The target is a bacterial transcriptional regulator of the HxlR family, with this sequence: MKPTSKTNKENLKPCPRTLCPVATTLELISGKWKGIILYHLFTGDKRFSELKTLIEGVTHRSLTLQLRELEADGLITRTVFPVIPPHVEYALSPLGRTMEPIINAMYDWGVAYNTRQVDNMPTVQGNQ

The starting design is an 81-residue minibinder: MTFEEFLEKLKKNLEEGKIEVSDAVEFYLGVKSVLEDPNSEDRVFVVMVDGKPQIFELDNKPSKEQLKEILKELEEFLKSQ

A model of the two together, with the target as the first chain:
Amino acid sequence: MKPTSKTNKENLKPCPRTLCPVATTLELISGKWKGIILYHLFTGDKRFSELKTLIEGVTHRSLTLQLRELEADGLITRTVFPVIPPHVEYALSPLGRTMEPIINAMYDWGVAYNTRQVDNMPTVQGNQ
Amino acid sequence: MTFEEFLEKLKKNLEEGKIEVSDAVEFYLGVKSVLEDPNSEDRVFVVMVDGKPQIFELDNKPSKEQLKEILKELEEFLKSQ
């Protein structure tokens, strides 16, 4: 009996990150806020303050870092508008737009999960 | 770091041209969003310096006056651009 490992190359020593495309996707949306940021961008471009308001609990640090990581990974774009006063908007890139089915599936699964938790909780008016 | 240490580092980075205009605008708007949120817990700030995120952790949550001081420095920088 012998284990078998595969890579994208001829090498038999595996690289776990290169063997599983699920890991690729998870790394791109890792962190507490990246999926939520992408979700809010599906409905239109947003300014920093809009994202900070829409995402309860996000700090300046976390939002800044995760926006820059999303930009570095090519999932969003950042546009400075040369108006007075100047402002910055964040938008999905074409690549980032293709993540919409993934994020929607996460949303739908989360709704179903949360519904089970609510349905199992006792209520004050538990007569119904 | 103290707020004064942070402000001195920010001023120096701006003077040395290490903060791109677009990153200064982004930081300005981020600080403004913190000022406008009375429930903000933010005492850690990220500024892009030489194209890389630099993290500044303040010892205490900055006061409204301190946040306005940051905005003033960034406004002066942006006007000079």

The binder rests its second helix and first strand against the target. From the helix, Asp23 and Glu26 form salt bridges at an arginine-rich patch containing the target's Arg68 and Arg78, while Val25 and Leu29 lie against the target's Pro86, His87 and Val88. The strand follows a target helix from His60 to Arg68, and the binder's loop residues Asp37 and Asp42 pair with the target's Lys52. All structures and outcomes described here are predictions from modelling, untested by experiment.

The first mutant has tyrosine in place of Phe45 and glutamate in place of Val46, and is computed to be unfavorable. Phe45 packs against the target's His60, and Val46 against its Arg61, Thr64 and Leu65. The mutant cannot be placed reliably, so its contacts are unknown. A charge may fit poorly where valine meets leucine, but the starting design stays as the current lead without either substitution being singled out.

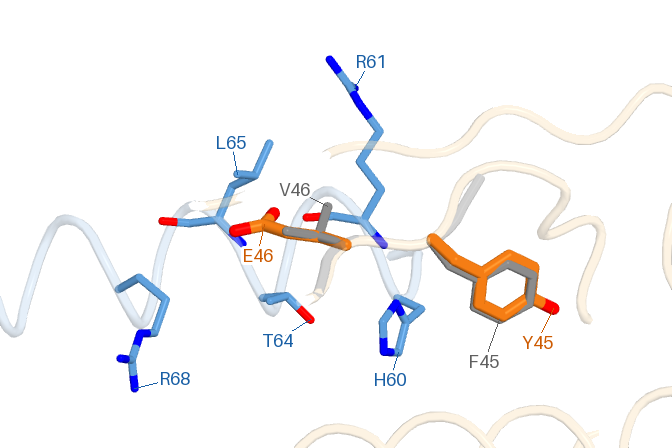
Glu46 and Tyr45 are overlaid on the earlier pose near the target's His60, Arg61, Thr64, Leu65 and Arg68, with old side chains gray, new ones orange and target residues blue. Each close-up shows one of several predicted models, with close polar atoms joined by dashes; the text follows the consensus of the predictions, so the two can differ.

Tyrosine in place of Met48 is computed to be strongly favorable. Both side chains lie against the target's Arg68, but a flat aromatic ring can stack on arginine's charged guanidinium group, a likely source of the gain. Although the binder's Ser22 loses its backbone hydrogen bond to the target's Arg78, this mutant becomes the current lead.

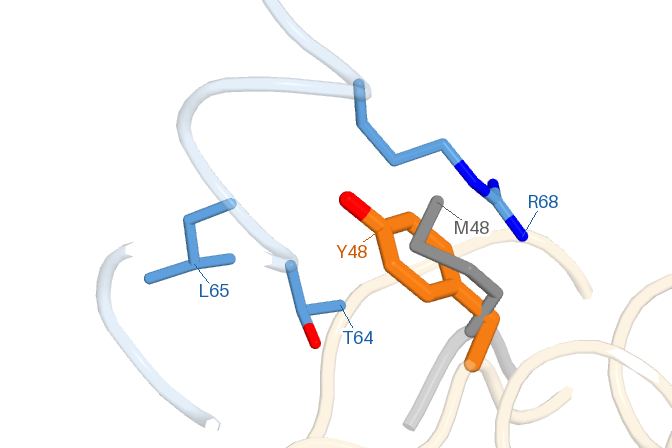
Tyrosine replaces Met48 near the target's Thr64, Leu65 and Arg68.

With glutamate in place of Asp23 and tyrosine in place of Asp37, the mutant is computed to be strongly unfavorable. The longer Glu23 reaches the target's Arg78 as well as Arg68. Tyr37, however, trades a salt bridge with the target's Lys52 for a backbone hydrogen bond and packing on its Thr53. Contacts shift elsewhere too, with the binder's Pro53 leaving the target's Leu65. The lost charge pair may outweigh the additions.

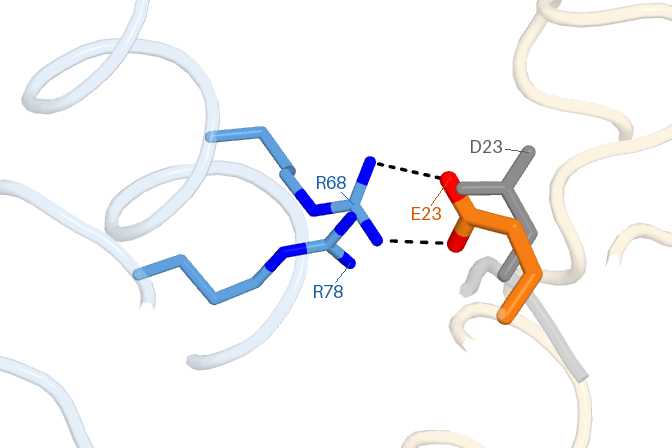
Glutamate replaces Asp23 near the target's Arg68 and Arg78.

Asparagine in place of Ser22, together with lysine in place of Val31, is computed to be strongly unfavorable. Ser22 sits against the target's Val80, and Val31 only grazes its His60. No dependable pose emerges, and these modest contacts do not explain so large an effect.

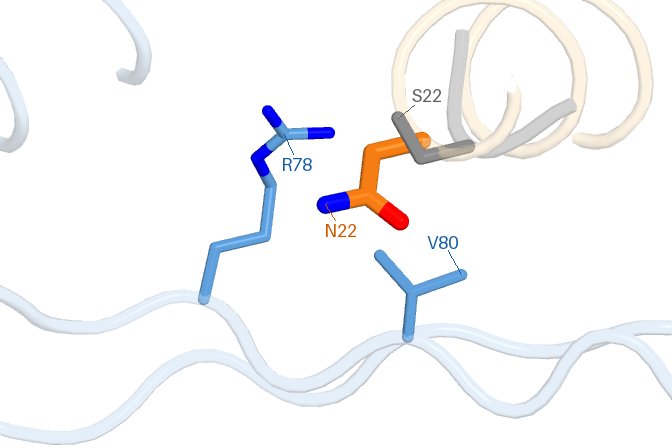
Asparagine replaces Ser22 near the target's Arg78 and Val80.

A mutant carrying phenylalanine in place of Val25 and leucine in place of Phe45 is computed to be strongly unfavorable. Val25 nestles against the target's Val80, Pro82 and Pro86, where a large ring may lack room, and leucine removes the aromatic face offered to the target's His60. Either could matter, since the mutant's position is uncertain.

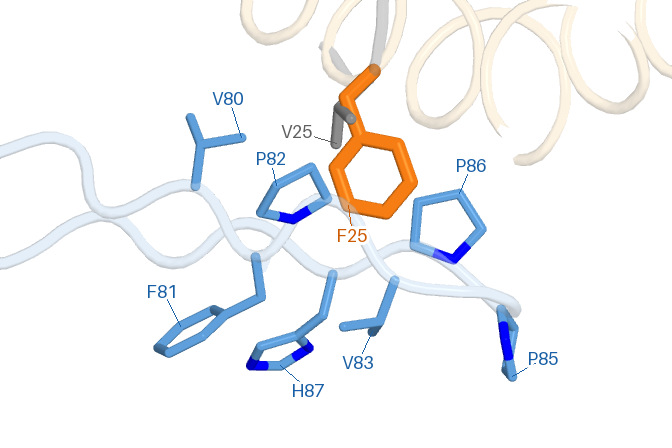
Phe25 is overlaid on the earlier pose beside the target's Val80, Pro82, Pro86 and His87.

Isoleucine in place of Val46 and proline in place of Tyr48 are together computed to be strongly unfavorable. The model finds no convincing arrangement for the complex. Isoleucine only slightly enlarges the side chain facing the target's Arg61, Thr64 and Leu65. Proline is the likelier cause, because it removes the ring beside the target's Arg68 and tends to disrupt strands.

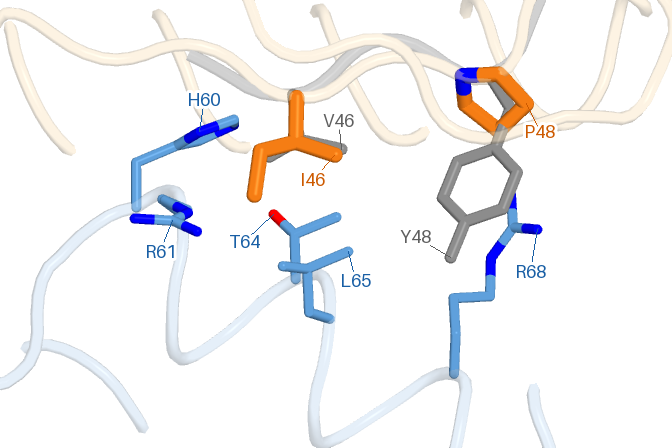
Ile46 and Pro48 are overlaid on the earlier pose along the target's His60, Arg61, Thr64, Leu65 and Arg68.

The mutant with alanine in place of both Val25 and Ser33 is computed to be favorable. Ala25 keeps the target's Pro86 but gives up Val80 and Pro82. Where Ser33 packed only on the target's Ser49, Ala33 also meets its Phe48 and Lys52. Small, helix-favoring side chains may let the helix settle more snugly, and both pass into the current lead.

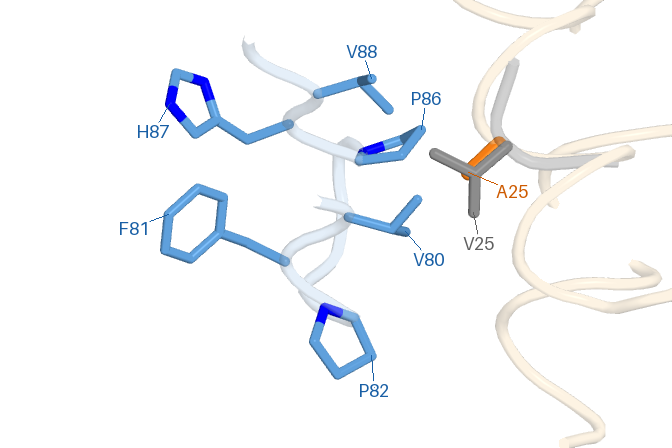
Alanine replaces Val25 near the target's Val80, Pro82 and Pro86.

Alanine in place of Val44 is computed to be neutral. It packs against the target's Arg61 as valine does, suggesting that the extra methyl groups add little. The current lead keeps valine.

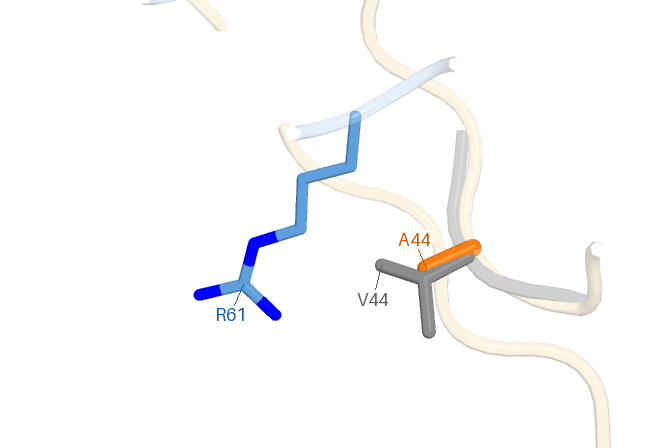
Alanine replaces Val44 beside the target's Arg61.

Putting leucine in place of both Phe27 and Gly30 is computed to be strongly unfavorable. Leu27 fails to hold phenylalanine's contact with the target's His60, while Leu30 packs on that histidine, which glycine only brushed. The binder's Ala33 loses the target's Phe48 and Ser49, and its Asp37 no longer pairs with the target's Lys52. Added bulk at position 30 may be levering the helix away.

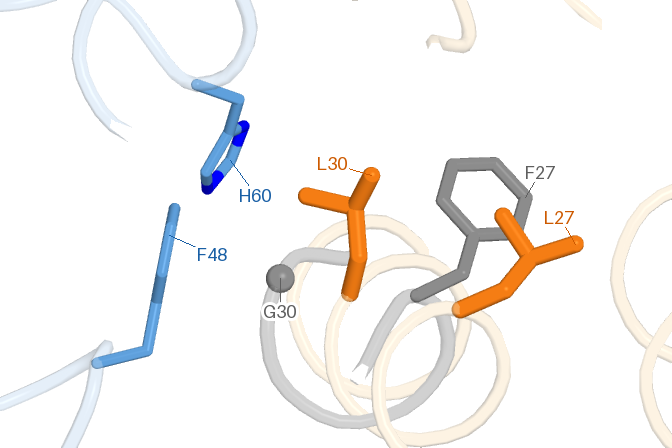
Leucines replace Gly30 and Phe27 near the target's Phe48 and His60.

Leucine in place of Val31, combined with phenylalanine in place of Tyr48, is computed to be neutral. Position 31 remains at the fringe of the target's His60, and the binder's new phenylalanine still lies on the target's Arg68. The ring therefore seems to matter more than tyrosine's hydroxyl. Neither substitution is kept.

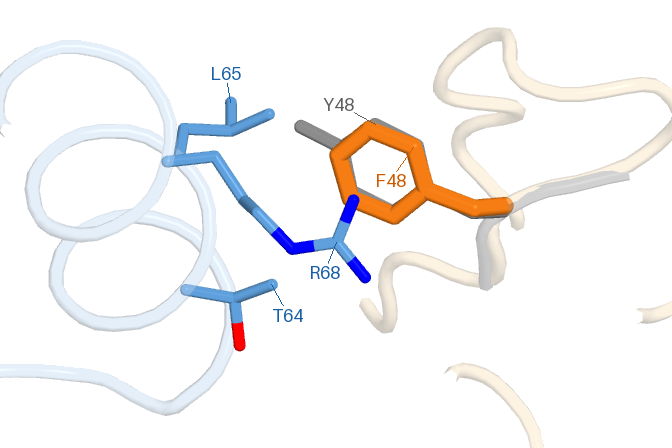
Phenylalanine replaces the binder's Tyr48 near the target's Thr64, Leu65 and Arg68.

Introducing lysine in place of Phe27 and glutamate in place of Val34 is computed to be strongly unfavorable. Phe27 packs on the target's His60, while Val34 lightly touches its Lys52 and His60. The mutant has no trustworthy pose, but charges may be poor replacements for nonpolar groups around this histidine.

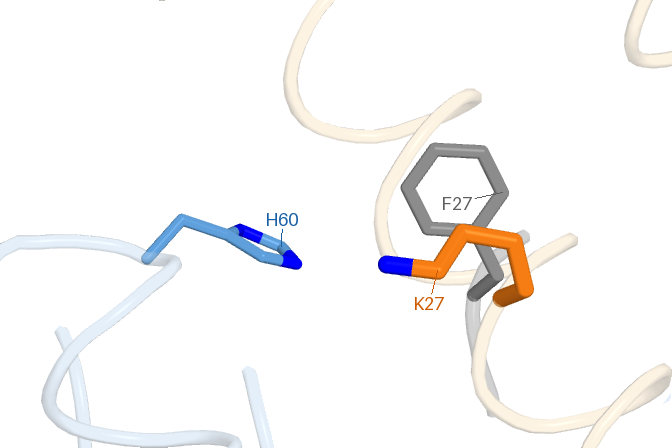
Lysine replaces Phe27 beside the target's His60.

Serine in place of Asp42 is computed to be strongly unfavorable on its own. The aspartate forms a salt bridge with the target's Lys52, packs against its Thr59 and His60, and hydrogen-bonds to the His60 backbone. With the shorter, uncharged serine, the model cannot place the binder with confidence, suggesting that these interactions collectively anchor the loop.

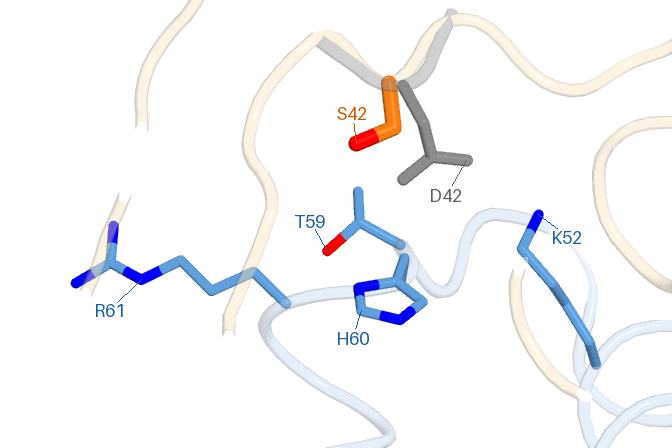
Ser42 is overlaid on the earlier pose among the target's Lys52, Thr59, His60 and Arg61.

Valine in place of Ala33 with histidine in place of Phe45 is computed to be strongly unfavorable. Val33 retains the target's Ser49 and Lys52 but loses its Phe48, and His45 has no stable partner where phenylalanine met the target's His60. The binder's Asp42 also loses its salt bridge. Crowding at position 33 and a more polar ring at 45 could both contribute.

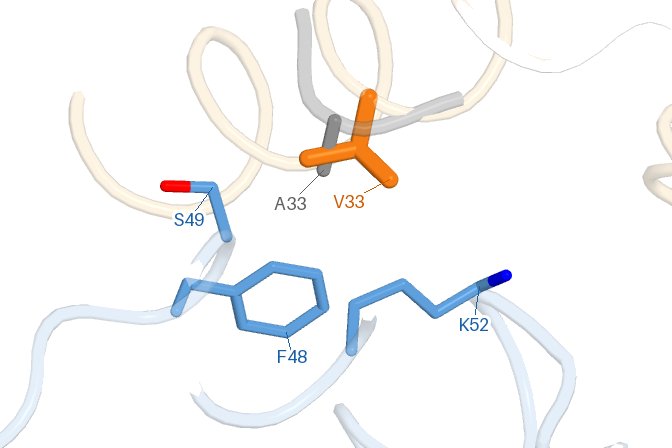
Valine replaces Ala33 near the target's Phe48, Ser49 and Lys52.

A mutant with alanine in place of Leu29 and tyrosine in place of Phe45 is computed to be favorable. Leucine touched the target's Pro86, His87 and Val88, whereas alanine touches only Val88, and Tyr45 preserves the packing on the target's His60. No added contact explains the gain, though a slimmer helix face may fit better. Both substitutions enter the current lead. Tolerance of Tyr45 here also points to Glu46 as the first mutant's problem, although the backgrounds differ.

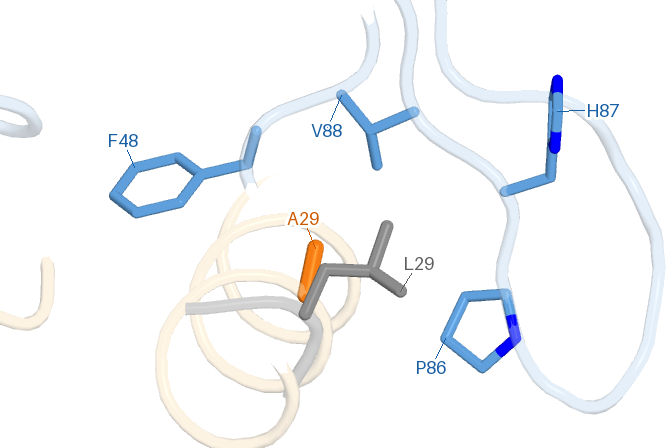
Alanine replaces Leu29 near the target's Phe48, Pro86, His87 and Val88.

Valine in place of Gly30 is computed to be neutral. It turns glancing contacts with the target's Phe48 and His60 into real packing, and the binder's Ser22 regains its backbone hydrogen bond. In exchange, the binder's Phe27 leaves the target's His60, and both Ala33 and the Asp42 salt bridge disengage from the target's Lys52. Gains and losses apparently cancel, and glycine stays.

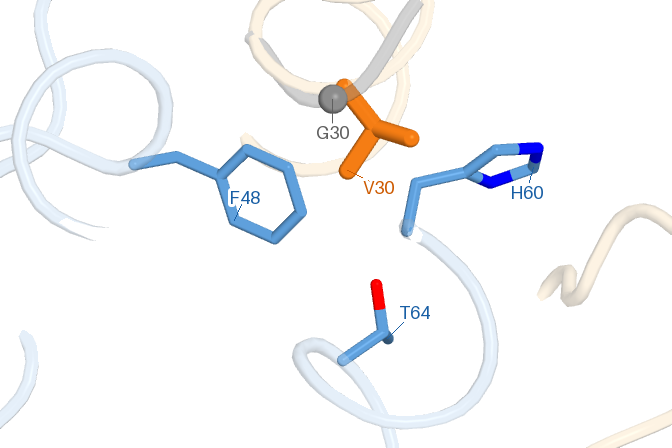
Valine replaces Gly30 near the target's Phe48, His60 and Thr64.

Tyrosine in place of Glu26 and aspartate in place of Tyr48 are jointly computed to be unfavorable. Glu26 forms salt bridges with the target's Arg68 and Arg78 and a hydrogen bond with its Tyr90. Tyr26 instead packs on the target's Arg78, Val80 and Val88. Asp48 gains a salt bridge to the target's Arg68, but the binder's Asp23 loses its own. Exchanging the places of acid and ring seems to serve the arginines less well.

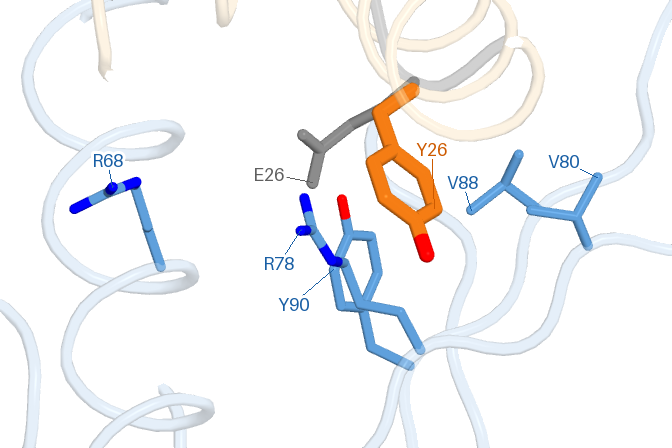
Tyrosine replaces Glu26 among the target's Arg68, Arg78, Val80, Val88 and Tyr90.

Aspartate in place of Glu26, paired with phenylalanine in place of Leu78, is computed to be unfavorable. Asp26 keeps the salt bridges and hydrogen bond but no longer packs on the target's Arg68 and Tyr90. Phe78 meets the target's Pro86 as leucine did, yet the binder's Tyr28 and Glu75 lose the target's Pro86 and Ile84, respectively. Either the shorter acid or the bulkier ring could be responsible.

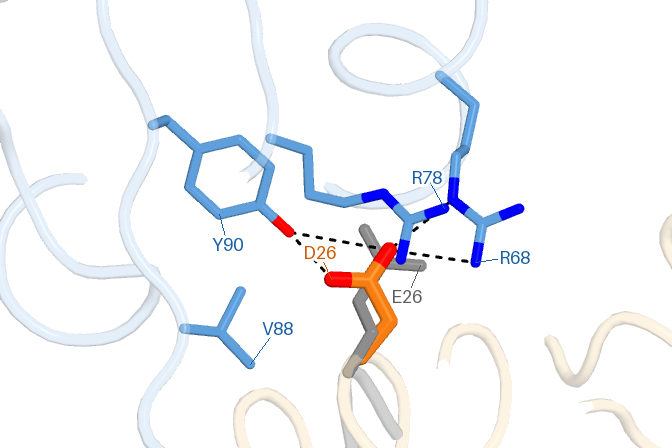
Aspartate replaces Glu26 near the target's Arg68, Arg78, Val88 and Tyr90.

The best design overall carries Ala25, Ala29, Ala33, Tyr45 and Tyr48. It is computed to be much more favorable than the start, with a confidently predicted interface. Its sequence is: MTFEEFLEKLKKNLEEGKIEVSDAAEFYAGVKAVLEDPNSEDRVYVVYVDGKPQIFELDNKPSKEQLKEILKELEEFLKSQ

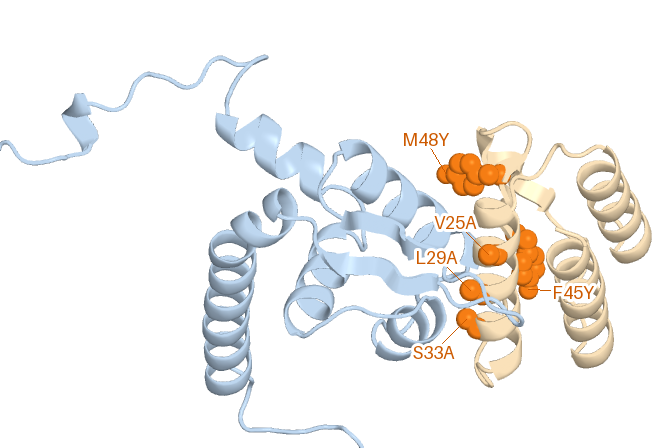
The final complex shows the target in pale blue, the binder in pale orange and side chains that differ from the start as orange spheres.

Against this target, the predictions favor acids and aromatic rings arranged around its basic residues. The target's Arg68 and Arg78 are well served by binder Asp23 and Glu26, with tyrosine or phenylalanine at binder position 48 lying against Arg68. Binder Asp42, supported by Asp37, suits the region around the target's Lys52. The target's His60 is best flanked by binder Phe27 and a phenylalanine or tyrosine at 45, with the nonpolar Val46 continuing along the target helix.

Between these anchors, the predictions favor a slim binder helix, with alanine at 25, 29 and 33, while positions 30 and 44 accept valine as well as their smaller alternatives. Serine at 42 is the clearest choice to avoid. Evidence from paired substitutions also argues against extra bulk at 25 and 33, leucine at 30, a charge at 27 or 46, proline at 48, and removing the acid at 26 or 37.